An antibody approaching this site on an Escherichia coli fimbrial family protein faced a mixed surface, with acidic, amide and aromatic side chains spread across strands and loops. The chemical problem was to cover the rings while giving the polar groups partners to replace their water. All structures and binding outcomes here came from computation, and none was measured.

Target sequence: MEFGNVFINKINGTNYRQDAKYTLSCGNKASDDLQMQLKGNTAVINGETVLSTNIAGLGVRIENAADNSLFAVGENTWTPFNFNTQPQLKAVPVKQSGVQLTPSEFNASLTMVVDYQ

Starting antibody Fv: VH: QVQLVQSGAEVKKPGESVKVSCKASGYDFTKYAIHWVRQAPGQGLEWMGWIRARSDSKQYNEKFKGRVTITADKSTSTAYMELSSLRSEDTAVYYCARMLSTETYWGQGTTVTVSS VL: DIQMTQSPSSLSASVGDRVTITCKASQNLNGALAWYQQKPGKAPKLLISSATTLASGVPSRFSGSGSGTDFTLTISSLQPEDFATYFCQQKFRYPRTFGQGTKVEIK

Here is the predicted structure of the unmutated complex.
């Protein structure tokens, strides 16, 4: 997914929010009781654990689409779910308070791992 | 039929470690997670963590992270829970379980007593 | 962590009585709630999954209801074998958390 042009002075934790879509297809699944892990490099931005970018002080917050609450990311963080009510996700750039950012391209990466509970 | 059979009762002193085993039979051990849950005398149930043997993935309750180690041996279809730096409040019955919404199976429980 | 609060902590009832046990969660569970029965010296037994779904082999006198944060287990006509402790468990997030239990005693 692409954020497009992101203006530094407009990064406020809500601007540039986008759907983070995924498709989960399961043939021969033995159970609807699943769980997911969102793996990637993390940083703490404004007290929350988010995906890190190549730019210090700039991260990507992963959110539950239903209420914009933080969705857990990290190596030892799993979220249980039912196949028929899969988590809907959003992504939004966030910057650490008091950090000056220089215009530059930024990226972050994320791997979703899904298993049975 | 699915069975989870645990190791026998243990008596330990504070500061020691205990390792409880859980042998699974009647299903593909690598397909589902094994969860560990404990119950202190007269108390409710407390979830400790899970392991999935196929991928060696696991998650611990942060309350126990640093003291609990959960492992699995695919060749024997056996999961293990080791709790270190034991305290008197660790006295409990320890259960392993397969916890799916349609079918939940529990081991018989292992009593661990920690006394000076 | 999601806090689970059961009411009452214990109750006494007669065979044939309707028994109601409640479970309140500190946040919306989206129906990811199970009920267990535990008899002394035994492991818990699953009664209800997904708040309302009766587990295989469980008598129809057991039923589950509720949504969001408020859930209820009902035994429509208490039987002598229903003397046990009952627990709710949320399955919405890790760590899994349980209610403190409700002990059902026969009068």
């Amino acid at each position: 997914m692409e954020f497009g042009n992101v203006f530094i002075n407009k990064i406020n934790g809500t601007n540039y929010r986008q759907d983070a879509k995924y498709t989960l297809s399961c043939g021969n699944k033995a159970s609807d009781d699943l769980q997911m892990q969102l793996k990637g490099n993390t940083a703490v931005i404004n007290g929350e654990t988010v995906l890190s970018t190549n730019i210090a002080g700039l991260g990507v917050r992963i959110e539950n689409a239903a209420d914009n609450s933080l969705f857990a990311v990290g190596e030892n963080t799993w979220t249980p779910f039912n196949f028929n009510t899969q988590p809907q996700l959003k992504a939004v750039p966030v910057k650490q308070s008091g950090v000056q950012l220089t215009p530059s391209e930024f990226n972050a990466s994320l791997t979703m791992v899904v298993d049975y509970q | 039929q699915v069975q989870l059979v645990q190791s026998g009762a243990e008596v330990k002193k504070p500061g020691e470690s205990v390792k409880v085993s859980c042998k699974a039979s009647g299903y593909d051990f690598t397909k589902y997670a094994i969860h560990w849950v404990r119950q202190a005398p007269g108390q409710g149930l407390e979830w400790m963590g899970w392991i999935r043997a196929r991928s060696d993935s696991k998650q611990y309750n942060e309350k126990f992270k640093g003291r609990v180690t959960i492992t699995a041996d695919k060749s024997t279809s056996t999961a293990y829970m080791e709790l270190s730096s034991l305290r008197s409040e660790d006295t409990a019955v320890y259960y392993c379980a397969r916890m799916l919404s349609t079918e939940t199976y529990w081991g018989q429980g292992t009593t661990v007593t920690v006394s000076s | 962590d999601i806090q689970m609060t059961q009411s009452p902590s214990s109750l006494s009832a007669s065979v044939g009585d309707r028994v109601t046990i409640t479970c309140k969660a500190s946040q919306n569970l989206n129906g990811a709630l199970a009920w267990y029965q535990q008899k002394p010296g035994k492991a818990p037994k699953l009664l209800i999954s997904s708040a309302t779904t009766l587990a295989s082999g469980v008598p129809s006198r057991f039923s589950g209801s509720g949504s969001g944060t408020d859930f209820t287990l009902t035994i429509s006509s208490l039987q002598p074998e229903d003397f046990a402790t009952y627990f709710c468990q949320q399955k919405f997030r890790y760590p899994r958390t349980f209610g403190q239990g409700t002990k059902v005693e026969i009068k």

Numbering runs sequentially along each chain. Antibody residues are marked heavy or light, and unmarked residues belong to the target. Each round altered the parent, the best design up to that point.

## Round 1: light K91R and Y94R

Both changes fell in CDR-L3, where light K91 grazed P80 and Q117, and light Y94 hydrogen-bonded to Q35 while packing against Q35, W78 and P80. Predicted affinity was far lower, and no reliable pose emerged. Losing the ring beside W78 may have hurt, but the changes were not separated.

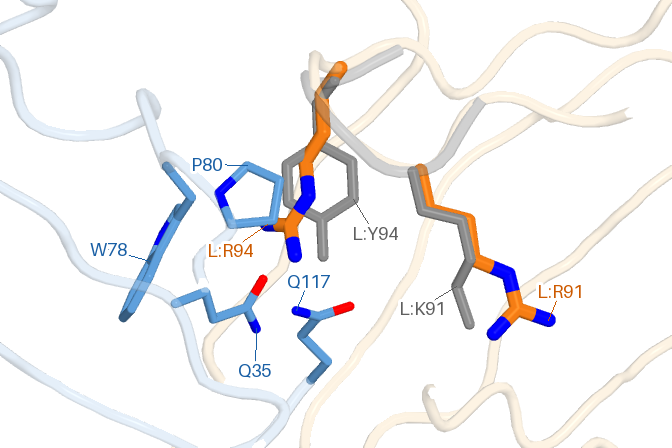
Light K91R and Y94R near Q35, W78, P80 and Q117, with old side chains gray, new ones orange and target residues blue. In every panel, a dashed line is a polar contact in that particular model; the description keeps to bonds found in a majority of the models.

## Round 2: light F92L and Y94F

Light F92 only brushed P80, while light Y94 held its bond to Q35. The pair made a much poorer predicted binder, with no dependable placement. Either the lost tyrosine hydroxyl or the lost phenylalanine ring could have been responsible.

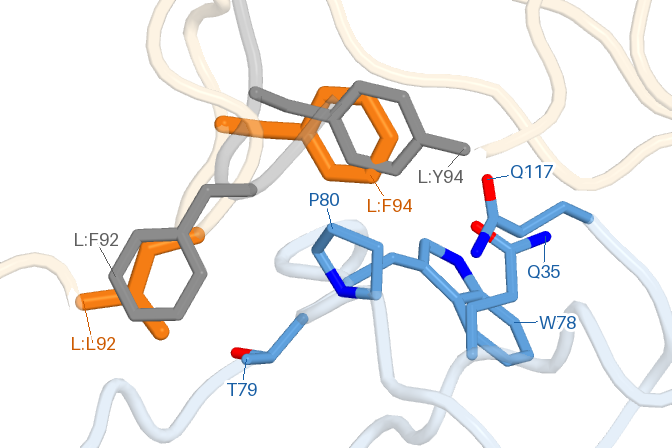
Light F92L and Y94F near Q35, W78 and P80.

## Round 3: light A32Y

Light A32, in CDR-L1, had no steady contact with the target. The variant was predicted to bind more tightly and became the parent. Its tyrosine just reached F81, N82 and T85. Elsewhere, heavy Y32 met S31, and the backbones of heavy A33 and heavy S101 bonded to Q117, although the serine lost a bond to D33. The larger ring probably helped seat the whole antibody.

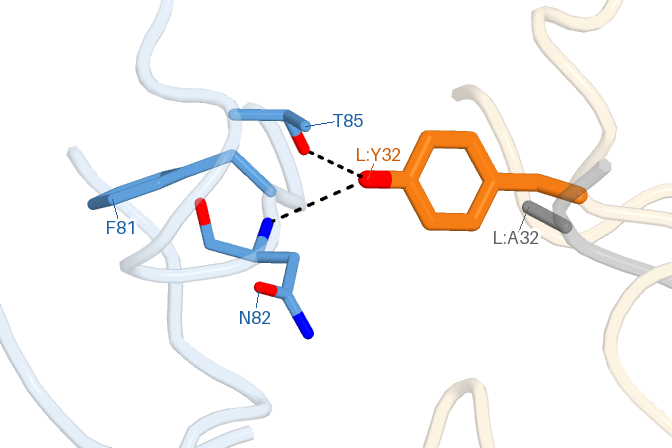
Light A32Y with F81, N82 and T85.

## Round 4: light K91R

Light K91 made only glancing contact with P80. With arginine there, predicted affinity was much lower. That contact persisted, but heavy S101 traded Q117 for D33, heavy Y32 left S31, and light Y32 engaged F81 and T85. The bulky guanidinium may have disturbed neighbouring loops.

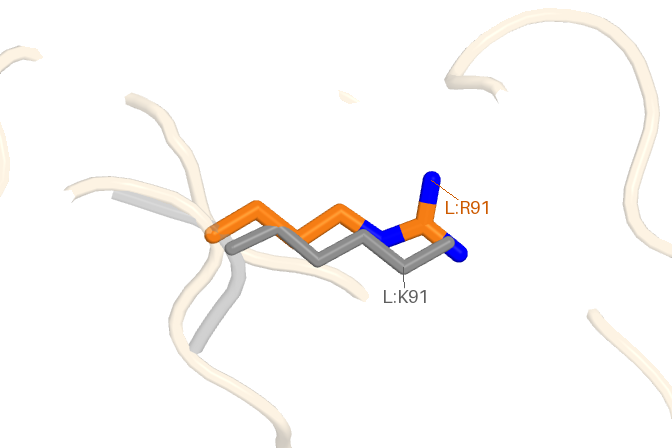
Light K91R, with no target residue close enough to draw.

## Round 5: light R93S

Light R93, in CDR-L3, hydrogen-bonded to N64 and lay against T79. Shortening it gave a far poorer predicted binder that lacked a credible pose. Serine presumably could not reach far enough to replace either interaction.

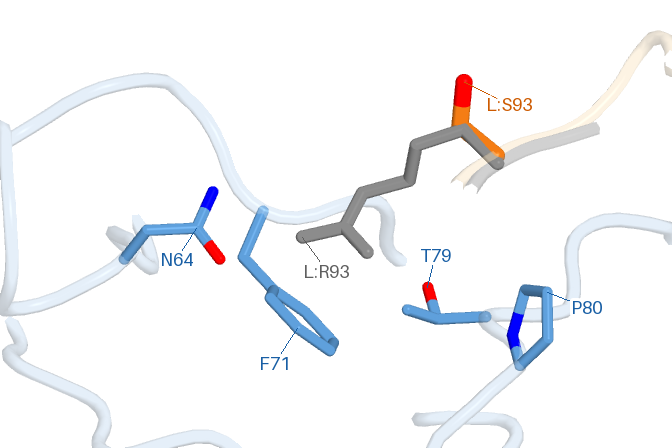
Light R93S near N64, T79 and P80.

## Round 6: heavy R52Y and T102Y

Heavy R52, in CDR-H2, formed a salt bridge with D115 and bonded to the Y116 backbone. Heavy T102, in CDR-H3, packed against and hydrogen-bonded to D33. The double tyrosine was predicted to bind much more weakly and could not be placed reliably. Losing the positive partner of D115 was one plausible cause.

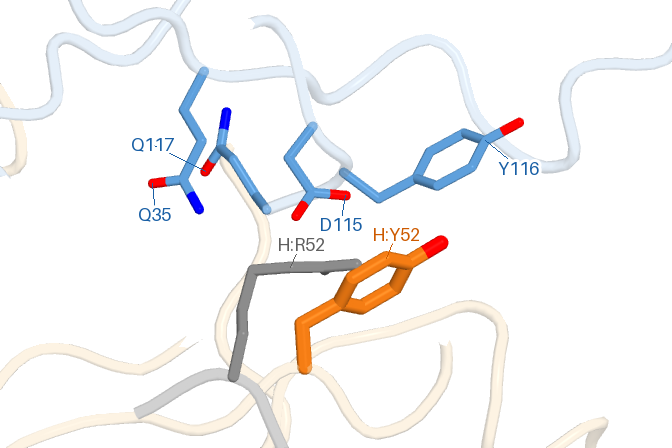
Heavy R52Y near D115, Y116 and Q117.

## Round 7: heavy A33N and T102K

Heavy A33, in CDR-H1, bonded to Q117 backbone to backbone, and heavy T102 held D33. Predicted affinity was about unchanged, so the parent stayed. The asparagine bonded to Q35 and packed against Q117, while the lysine found no steady partner. Heavy S101 picked up D33, perhaps offsetting the threonine's loss.

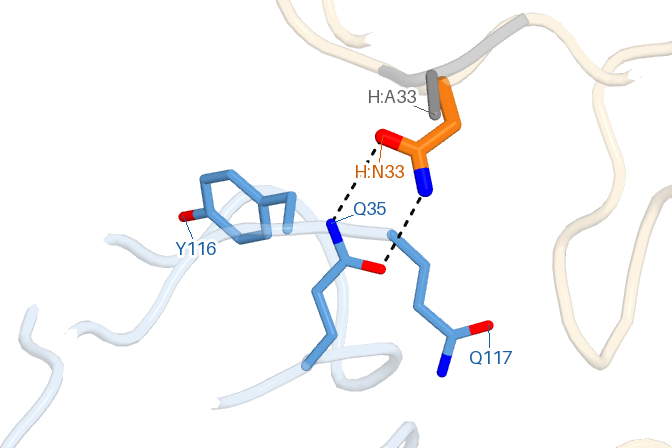
Heavy A33N with Q35, Y116 and Q117.

## Round 8: heavy M99Y

Heavy M99, in CDR-H3, scarcely met Q117. Tyrosine made this a much poorer predicted binder, without a trustworthy pose. So slight a contact did not explain the result, though a rigid ring may have crowded the loop's base.

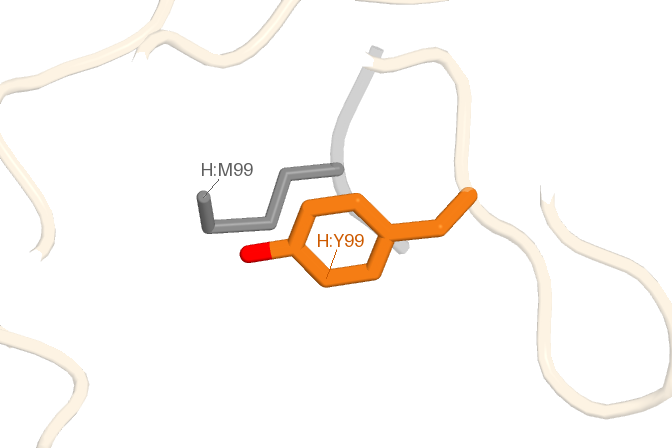
Heavy M99Y, with no target residue within drawing range.

## Round 9: heavy R52Y and T102S

Heavy R52 again started on D115 and Y116, and heavy T102 on D33. Predicted affinity was far lower, and the pose was uncertain. Serine kept a hydroxyl at heavy 102, so suspicion fell on heavy R52Y, shared with round 6 but never tested alone.

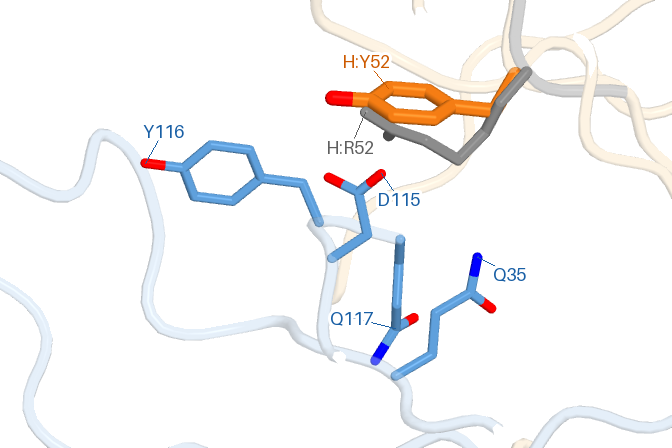
Heavy R52Y beside Q35, D115 and Y116.

## Round 10: heavy L100I and light K91Y

Heavy L100, in CDR-H3, rested against D33 and Q117, while light K91 skimmed P80. Together the changes were predicted to bind far more weakly, leaving no convincing complex. Either isoleucine's branching near the backbone or tyrosine's bulk could have distorted the loops.

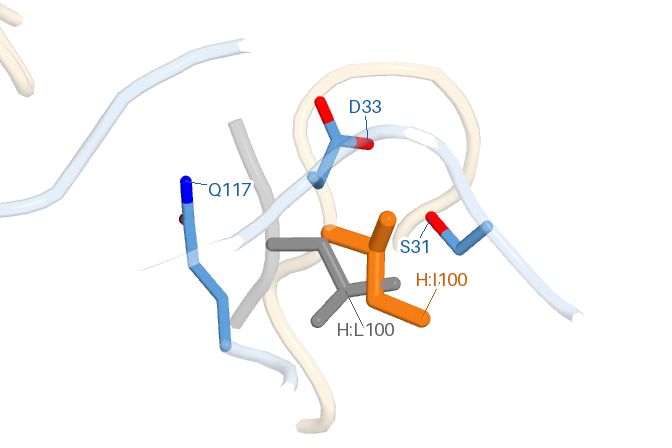
Heavy L100I near S31, D33 and Q117.

## Round 11: heavy T102R

Heavy T102 engaged D33 through both backbone and side chain. Arginine left predicted affinity essentially level and was not kept. It only grazed D33, forming no salt bridge, while heavy S101 switched from Q117 to D33. That switch also occurred in round 4, so it could not alone explain that round's loss.

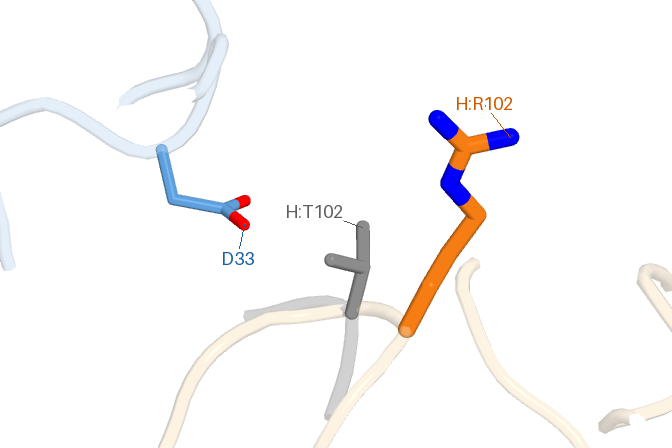
Heavy T102R with D33.

## Round 12: light K91M

Light K91 still sat at the fringe of P80. With methionine, predicted affinity was higher, and this became the parent. The contact stayed marginal, although heavy R52 now packed against Y116. Given the arginine and tyrosine results, a slim, uncharged chain may simply have fitted better within the antibody.

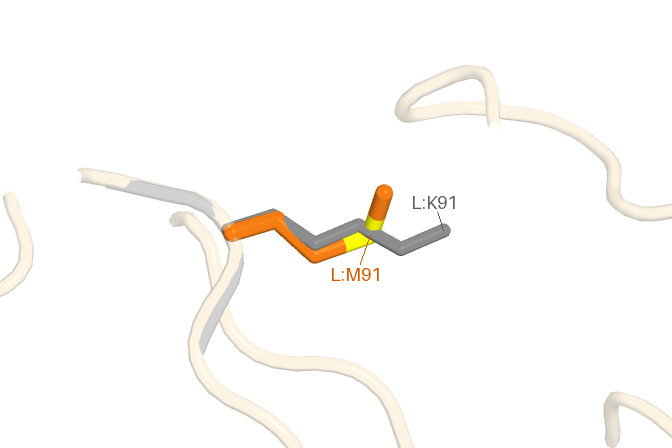
Light K91M, with no target residue near enough to show.

## Round 13: light Y32I

In this parent, light Y32 packed against P80 and bonded to its backbone. The variant was a far poorer predicted binder. Isoleucine touched T79 and P80, but the pose shifted, pulling heavy K31 and heavy Y32 off Y116. Nonpolar contact apparently could not replace tyrosine's reach and hydroxyl.

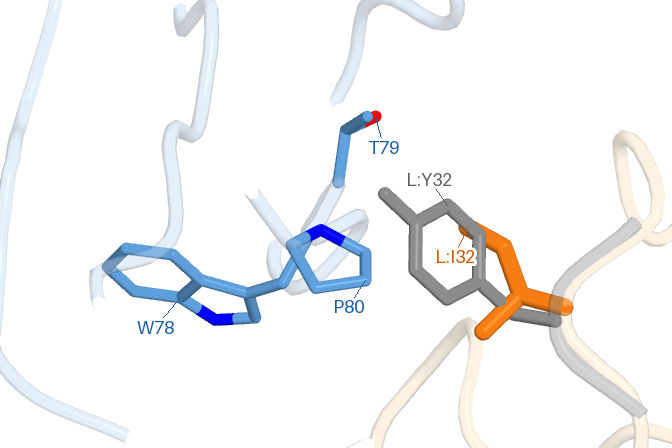
Light Y32I with W78, T79 and P80.

## Round 14: heavy R52K and S101E

Heavy R52 gripped D115 and Y116, and heavy S101 bonded to Q117 through backbone and side chain. This combination was predicted to bind more weakly. Lysine preserved the salt bridge and backbone bond but lost the packing against Y116. Glutamate gave up the side-chain bond to Q117 and lay against D33, making charge repulsion a likely contributor.

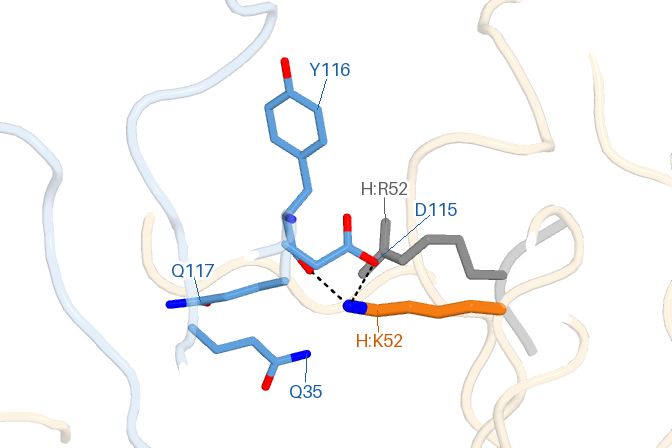
Heavy R52K with D115, Y116 and Q117.

## Round 15: light Y32N and Y94F

Light Y32 held P80, while light Y94 bonded to Q35 and leaned on W78. Predicted affinity was much lower, with no well-defined pose. Asparagine may have been too short for P80, and phenylalanine had no hydroxyl for Q35, so the cause remained ambiguous.

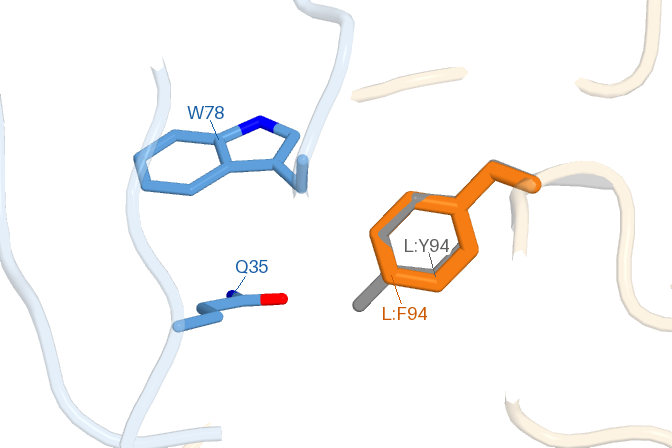
Light Y94F near Q35 and W78.

## Round 16: heavy A33N and R52K

Heavy A33 met the Q117 backbone, and heavy R52 paired with D115 and Y116. The result was a better predicted binder, and both changes were carried forward. Asparagine kept the backbone bond and added packing against Q117, while lysine retained the salt bridge and the bond to Y116. Light R93 gained T77 as heavy W50 left W78. The pair may have fitted the target's chain end more snugly, but neither change was tested alone.

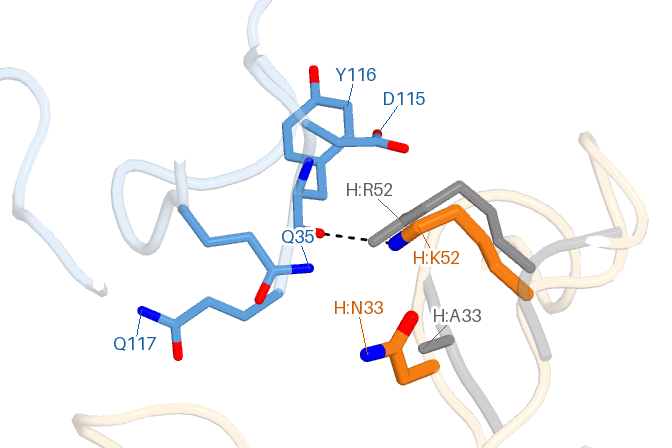
Heavy A33N and R52K with Q35, D115, Y116 and Q117.

## Round 17: light Y32L and Y94F

Light Y32 still bonded to the P80 backbone, whereas light Y94 now only packed against W78. The variant was predicted to bind much more weakly. Both replacements kept their packing, but the P80 bond vanished, light F92 left P80, and light R93 lost T77 and W78. Read with round 13, this suggested that losing light Y32 mattered, though light Y94F may have contributed.

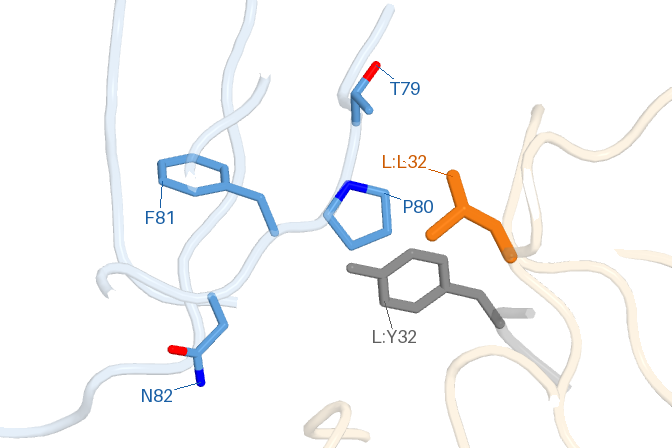
Light Y32L with T79, P80, F81 and N82.

## What the target wants

The best design came from round 16 and carried light A32Y, light K91M, heavy A33N and heavy R52K. Its predicted affinity was far higher than the start's, and its interface was modelled with confidence.

Final antibody Fv: VH: QVQLVQSGAEVKKPGESVKVSCKASGYDFTKYNIHWVRQAPGQGLEWMGWIKARSDSKQYNEKFKGRVTITADKSTSTAYMELSSLRSEDTAVYYCARMLSTETYWGQGTTVTVSS VL: DIQMTQSPSSLSASVGDRVTITCKASQNLNGYLAWYQQKPGKAPKLLISSATTLASGVPSRFSGSGSGTDFTLTISSLQPEDFATYFCQQMFRYPRTFGQGTKVEIK

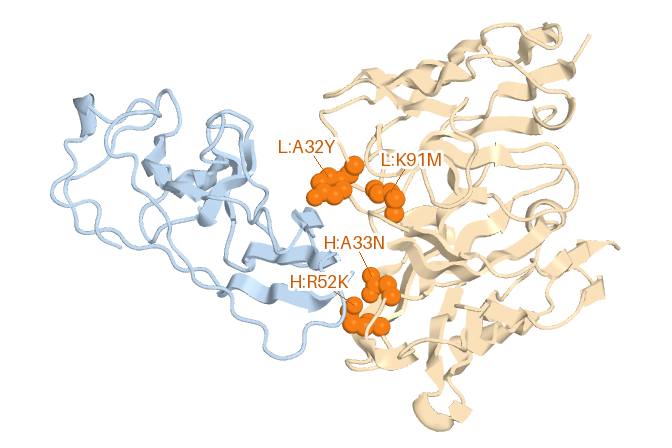
The final complex, with the target pale blue, the antibody pale orange and side chains differing from the start as orange spheres.

The predictions favored two anchoring regions. Along T77 to P80, they favored tyrosine at light 32 for packing and a backbone bond, and the long, polar arginine at light 93. Rings at light 92 and 94 covered P80 and W78, although neither was changed alone. Light 91 did best with methionine.

From D115 to Q117, they favored a positive charge at heavy 52, best as lysine paired with asparagine at heavy 33. Heavy K31 and heavy Y32 covered Y116, heavy L100 spanned D33 and Q117, and the small heavy S101 bonded to Q117. Heavy T102 contacted D33, but arginine was tolerated there.

The predictions argued against arginine at light 91, a ring at heavy 99, shortening light R93 and replacing light Y32 with an aliphatic side chain. On the weaker evidence of paired changes, they also disfavored tyrosine at heavy 52, an acid at heavy 101 beside D33 and replacing light Y94.